Target, aminoglycoside N(6')-acetyltransferase type 1 from Campylobacterales: MLANLAVLLWDSHSNKELFDEFSKILTKENAQFFLKFANNEPIGFAQCSLRYDYVEGTKTTPVGYLEGIFVKEKYRNKGYAKELLAACEKWAKDKGCKEFASDCEINNIKSFSFHRAMNFTEANRIICFTKRLQD

Starting minibinder, 69 residues: MSKIAISRLFENGIVPVNPYNREAAKVLLALLKEVKEEIKQGKSIPVAEKKYGKRVDELIEILEKKLSQ

This is the structural model for those sequences.
């Protein structure tokens, strides 16, 4: 298992152009996943993307965007989420982005604290409305 | 990158994922199932994990379909 994963992840690192093409093929959102390993086990991941459409609070296009981040409970509060975010930010910067953005649900206090700790600035709060269309 | 550098990545490192790689897809799928389980238990998690809860089933379905090919 480890040897197979090492070969596959090594291939991803050994050819930046091929790696970028596969990321584009995988998602219509031009996304990248990062895995964090500790003690020879995967303990978390992050997903980032390039967003070309409007992103609240930004002035440039495209914007790097944190789509998702997860660290296993027993590995939290050890800086691993910060490392995953830094990898996403570097990826976006290497892609030419000048800004990086994210969002969270209004009642998610831990997420709000995470973003503040990671030096994000609150840009706006929104209320979302939907309506089902009748046949 | 050398074999030593690869070994250090699995010990304590961050690697980008090739999403068409079956082993990487299996690792990501396992982590997404953990996200789903923590959301079911009502655990409070960082921002993207709550948003991911609404999308985690979609991502799991995509990965399972790809792995079945």

At the starting site, a short binder strand around Val15 paired with the target strand running from Phe33 to Phe37. The binder's first helix laid Val27, Leu28, Leu31, Leu32 and Val35 across a hydrophobic surface that included target Leu35, Phe45 and Phe70, while its second helix faced the target's acidic Glu29, Glu67 and Asp103. All structures and outcomes here, and so every inference about binding, were computed rather than measured. Each round mutated the parent sequence, meaning the best binder up to that point.

Round 1 made R55S, which was inferior to the parent sequence by the score. In the binder's second helix, Arg55 had formed salt bridges with target Glu29 and Glu67, whereas the short, neutral serine found no lasting partner. A long, positive side chain probably suited this acidic patch.

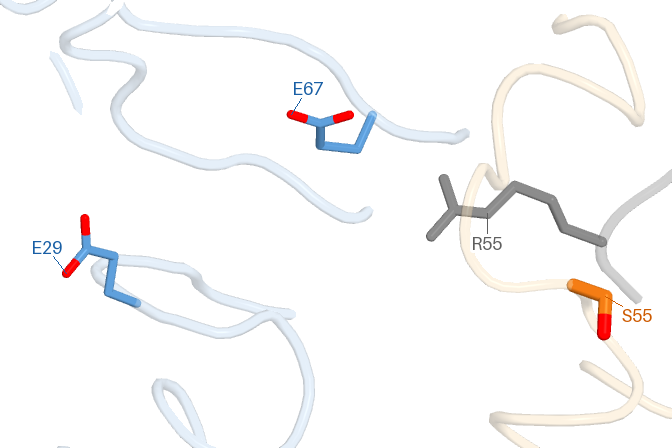
R55S beside target Glu29 and Glu67, with the old side chain in gray, the new one in orange and target residues in blue. The close-ups each come from a single predicted structure, whose polar contacts are dashed; a bond that most other predictions lack is treated as absent in the text.

Round 2 combined F10Y, P16V and N21L, and the result was inferior by the score. Binder loop residues Phe10 and Asn21 had rested against the target around Leu5 to Leu9, and strand residue Pro16 against target Phe34. The variant could not be placed reliably, so neither its contacts nor the responsible mutation could be identified.

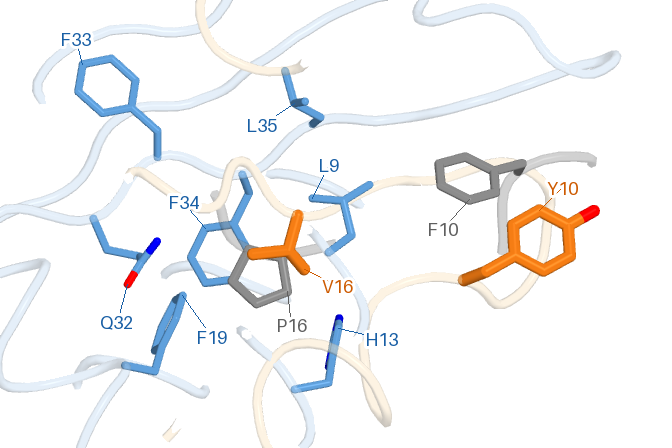
F10Y and P16V, with the variant overlaid on the earlier pose near target Leu9, Gln32 and Phe34.

In round 3, P19L scored about level with the parent sequence. The binder's loop proline had only grazed target Phe22 and Leu26. Leucine settled against Leu26, but contacts with target Phe37 and Asn39 were lost elsewhere, perhaps offsetting the gain. The mutation was not kept.

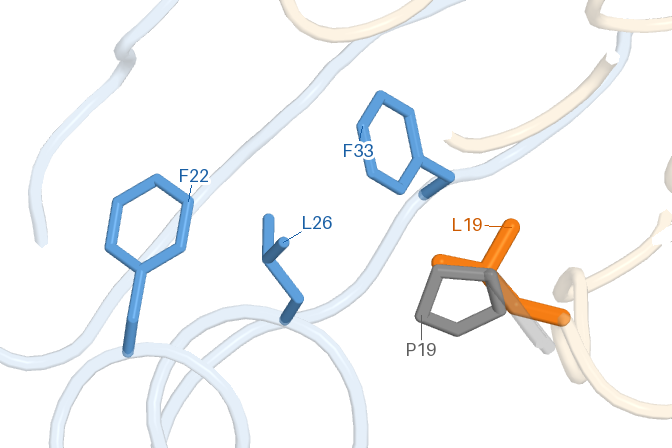
P19L with target Phe22, Leu26 and Phe33.

V17E, in round 4, proved inferior by the score. Just past the binder strand, Val17 had made backbone hydrogen bonds to target Gln32 and Phe33 while nestling against Phe33 and Leu35. No dependable pose emerged with glutamate, plausibly because a charge is costly to bury among hydrophobic side chains.

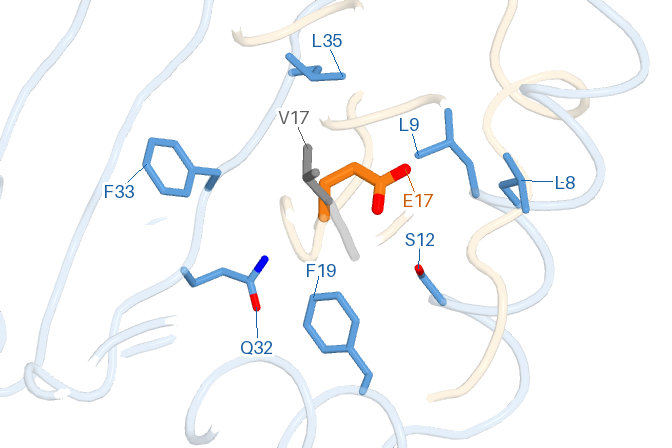
V17E overlaid on the earlier pose, near target Gln32, Phe33 and Leu35.

Round 5 introduced F10D, N12D and V47A, all in binder loops, and was inferior by the score. Asp10 gave up phenylalanine's hydrophobic contacts with target Leu5, Ala6, Leu9 and Phe37. Asp12 and Ala47, at previously marginal positions, gained backbone hydrogen bonds to target Lys36 and Ser111, respectively. Losing the ring may have outweighed these, though the mutations were not separated.

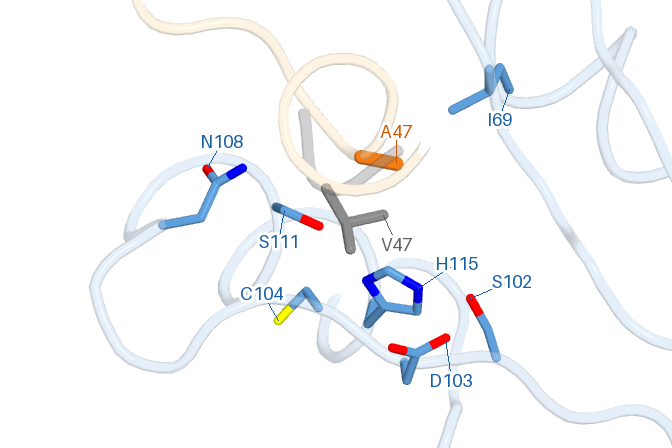
V47A among target Ser102, Asp103, Ser111 and His115.

Round 6 tested E49A and left the score essentially unchanged. Neither glutamate nor alanine at this binder loop position engaged the target consistently, so there was apparently little to lose. The starting design remained the parent sequence.

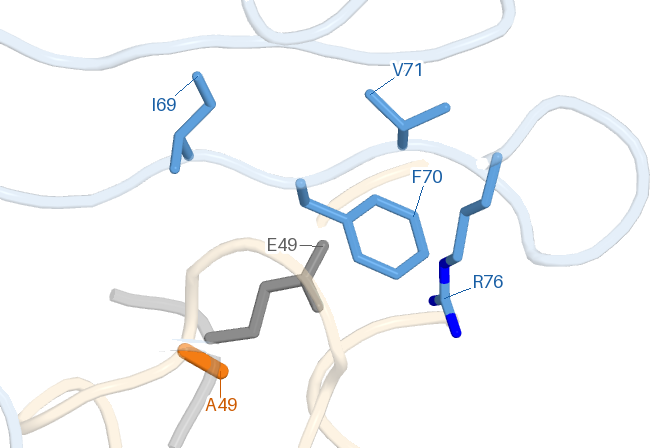
E49A with target Ile69, Phe70, Val71 and Arg76.

Round 7 made Y52F, which was superior by the score. In the binder's second helix, tyrosine had lain against target Phe45, Glu67 and Gly68 and hydrogen-bonded to Gln47. Phenylalanine retained Phe45 and Gly68, suggesting that the ring mattered more than the hydroxyl. Elsewhere, binder Pro19 and Ile62 reached target Phe22, and binder Lys66 paired with target Asp20. Y52F entered the parent sequence.

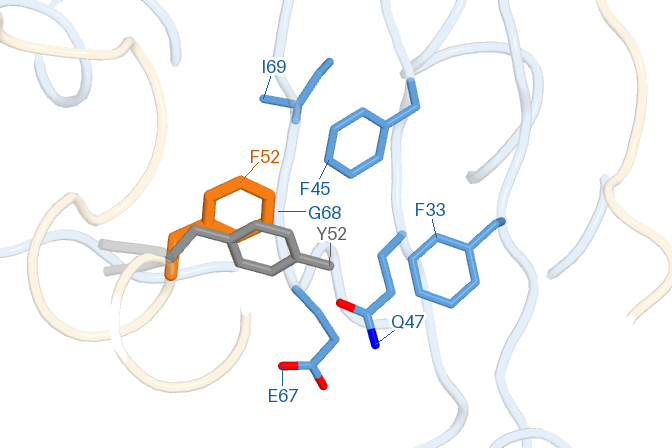
Y52F beside target Phe45, Gln47, Glu67 and Gly68.

With Y20D, round 8 was inferior by the score. The binder's loop tyrosine had covered target Leu18, Phe19 and Ser23 and hydrogen-bonded to the serine. Aspartate held none of these, the binder shifted, and its neighboring Pro19 left target Phe22 and Ser23. The large ring seemed to anchor this loop.

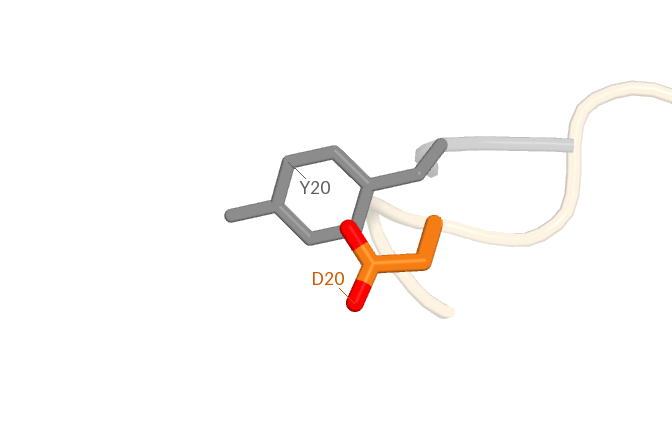
Y20D, with the old binder overlaid on the new pose and no target residue near enough to draw.

The round 9 mutation, L63W, was inferior by the score. Leu63, in the binder's second helix, had touched target Phe22, whereas tryptophan met Phe33 in an altered pose. Binder Pro19 and Tyr20 both lost packing against target Ser23, so the indole may have been too bulky for the existing fit.

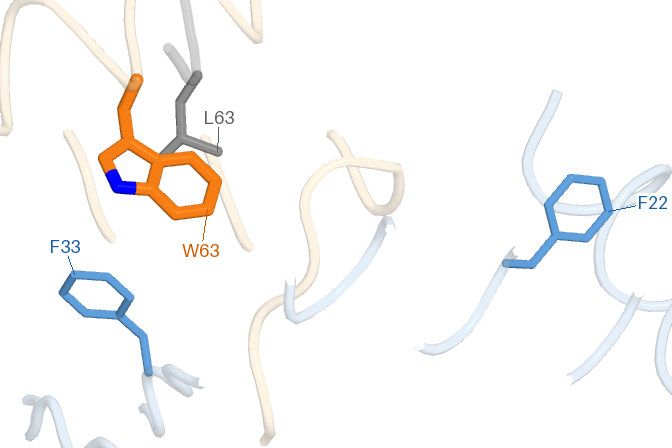
L63W with target Phe22 and Phe33.

P16E, in round 10, proved superior by the score. Glutamate preserved this binder strand position's contact with target Phe34 and added Gln32, while binder Val17 gained target Phe22. A residue more comfortable than proline in a strand, and long enough to reach a polar neighbor, could explain the gain. The parent sequence now carried P16E and Y52F.

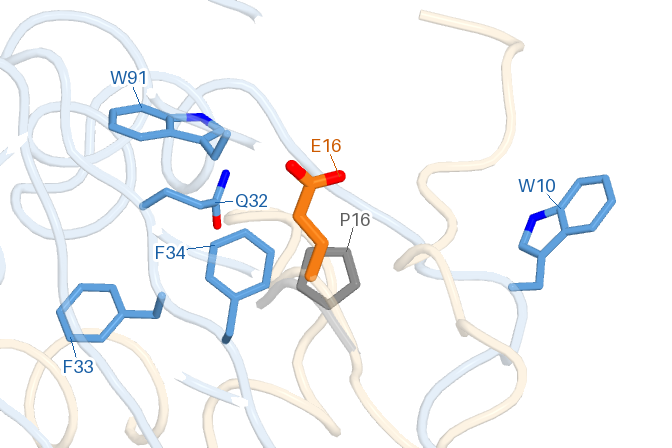
P16E beside target Gln32, Phe33 and Phe34.

Round 11 tested P46V, and the variant was inferior by the score. The binder's loop proline had leaned on target Phe114. Valine kept that contact and added Ile69 and Ser111, with a backbone hydrogen bond to the latter, although binder Ser44 lost target Lys110. These contacts did not explain the decline.

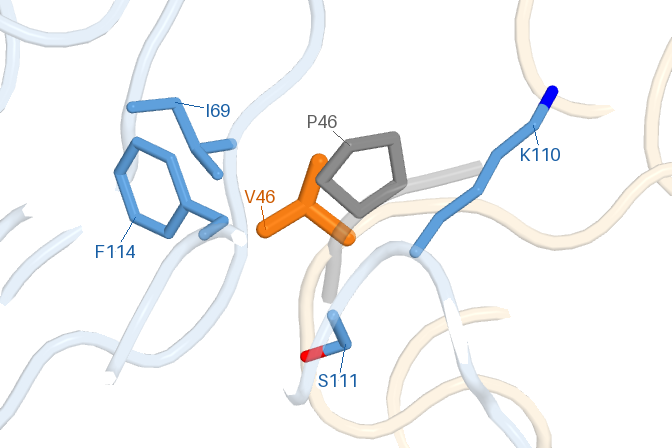
P46V among target Ile69, Lys110, Ser111 and Phe114.

In round 12, Y20E was far inferior by the score. Binder Tyr20 had been lying against target His13, Glu17 and Leu18. Glutamate made no stable contact, the pose moved, and the salt bridge from binder Lys66 to target Asp20 broke. As with aspartate, the likely cause was lost aromatic packing, perhaps compounded by placing negative charge near an acidic target helix.

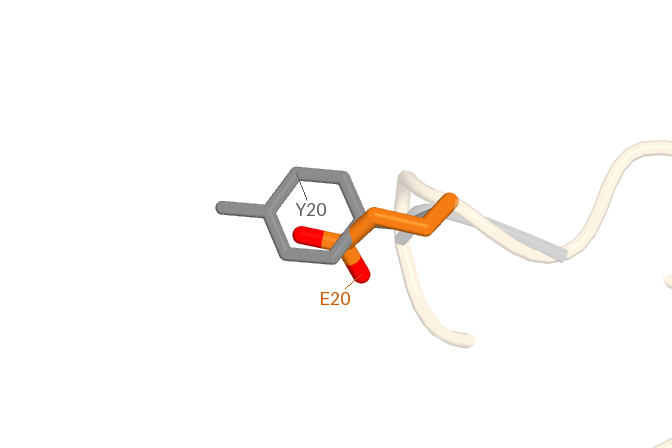
Y20E, with the old binder superimposed on the new pose and no target residue within drawing range.

Round 13 made I4E, which came out inferior by the score. Neither residue in this loop near the binder's N terminus held on to the target. Elsewhere, binder Phe10 and Glu11 gained contacts while Asn12, Tyr20 and Ile62 lost some, leaving no clear explanation.

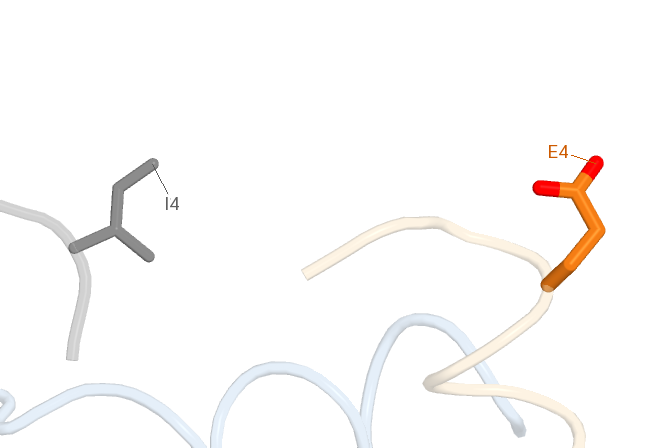
I4E, with the old binder overlaid on the new pose and no target residue close enough to show.

Round 14 brought together S7A, V15L and V35A and was far inferior by the score. In the binder's opening loop, Ala7 lost a faint contact with target Val7. Leu15 maintained the strand pairing and added packing against target Leu35, and Ala35 in the first helix still met target Phe45 and Phe70. Binder Glu34, however, lost its salt bridge to target Lys72. Resizing the valines may have disturbed the fit, but no single mutation could be blamed.

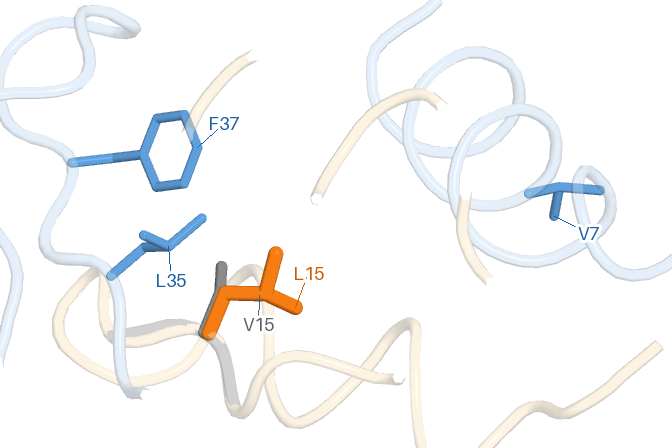
V15L with target Val7, Leu35 and Phe37.

R55L followed in round 15 and was inferior by the score, by a wide margin. Binder Arg55 had no persistent partner in this parent sequence, and leucine merely brushed target Gln47, so broken salt bridges at this position could not account for the drop. Taken with R55S, the result hinted that positive charge near the acidic patch helped even without a fixed pairing.

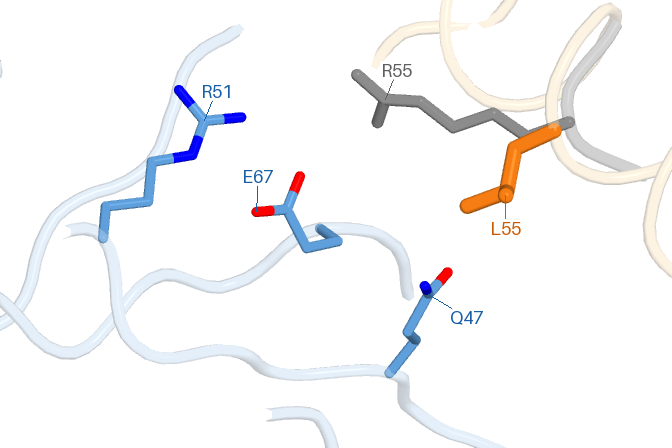
R55L beside target Gln47, Arg51 and Glu67.

Round 16 combined P46V, E49T and K51R, and the result was superior by the score. Binder Glu49 had sat in its loop close to the like charges of target Asp103 and Glu105. Threonine instead fitted against target Tyr65, Glu67 and Asp103, hydrogen-bonding to both the backbone and side chain of Glu67. In the binder's second helix, Arg51 formed a salt bridge with that glutamate despite the nearby target Arg51, whereas lysine had been unengaged. Binder Val46 gave up proline's contact with target Phe114 and only skimmed Ile69 and Asn108.

Since P46V alone had been inferior, relief of repulsion and the new bonds to target Glu67 were plausible sources of the gain, although neither E49T nor K51R was isolated. All three mutations joined the parent sequence.

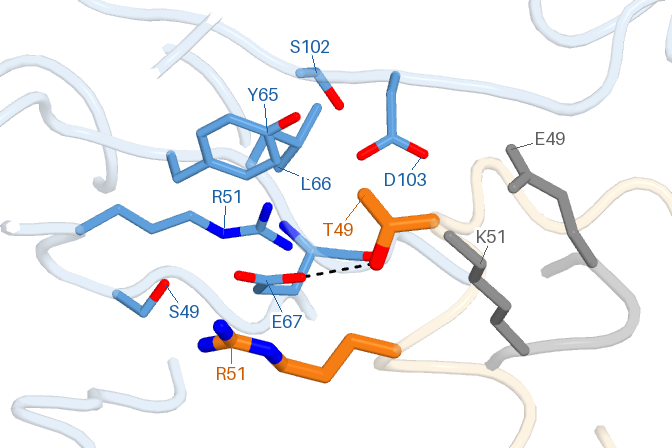
E49T and K51R near target Arg51, Tyr65, Glu67 and Asp103, with the old binder overlaid on the new pose.

In round 17, K40R was comparable to the parent sequence by the score and was not adopted. The swap preserved the charge at a position in the binder's first helix where neither residue had a regular target partner.

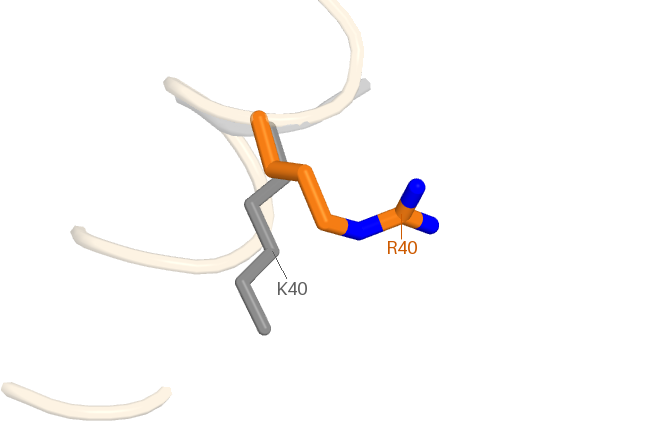
K40R, with no target residue near enough to appear.

Round 18 introduced L28I, R51K and F52M, a set that was far inferior by the score. Leu28 in the binder's first helix had spanned target Phe22, Phe33, Leu35 and Phe45, but isoleucine reached only Phe33. In the second helix, Lys51 kept the salt bridge to target Glu67, while Met52 retained target Phe45 and Gly68 but lost Gln47 and Glu67. The binder also shifted. Poorer shape matching was a reasonable inference, though the individual effects remained unresolved.

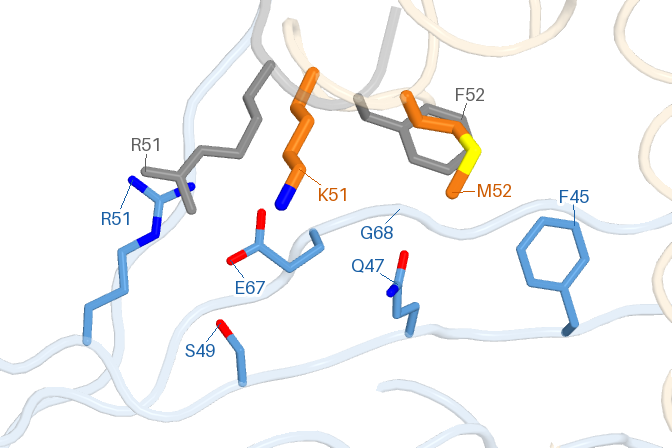
F52M and R51K with target Phe45, Gln47, Glu67 and Gly68.

The best design overall came from round 16, carried P16E, P46V, E49T, K51R and Y52F, and was far superior to the start by the score, with a confidently predicted interface.

Final sequence: MSKIAISRLFENGIVEVNPYNREAAKVLLALLKEVKEEIKQGKSIVVATKRFGKRVDELIEILEKKLSQ

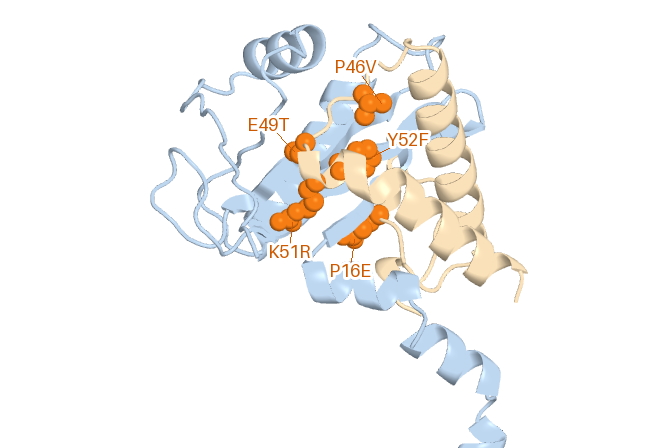
The whole final complex, with the target in pale blue, the binder in pale orange and side chains that differ from the start as orange spheres.

The predictions favored a binder that paired its backbone with target Phe33 to Phe37, with hydrophobic Ile14, Val15 and Val17 along that stretch and glutamate in place of proline at position 16. Binder Val27, Leu28, Leu31, Leu32 and Val35 supplied aliphatic cover for the surface around target Leu35, Phe45 and Phe70, joined by phenylalanine at binder position 52. Around target Phe22 and its helix, the preferred arrangement used the binder's aromatic Tyr20 alongside Pro19, Leu59, Ile62 and Leu63.

At the polar margins, the predictions favored neutral, hydrogen-bonding Thr49 together with Arg51 on the binder facing target Glu67, and binder Arg55 near target Glu29. Binder Glu34, Glu38, Lys43 and Lys66 complemented target Lys72, Arg76, Glu73 and Asp20, respectively. The predictions disfavored acidic residues at binder positions 4, 17 and 20, tryptophan at 63, serine or leucine at 55, and P46V on its own, as well as the combinations that replaced Phe10 or reshaped the hydrophobic side chains at 15 and 35 or at 28 and 52.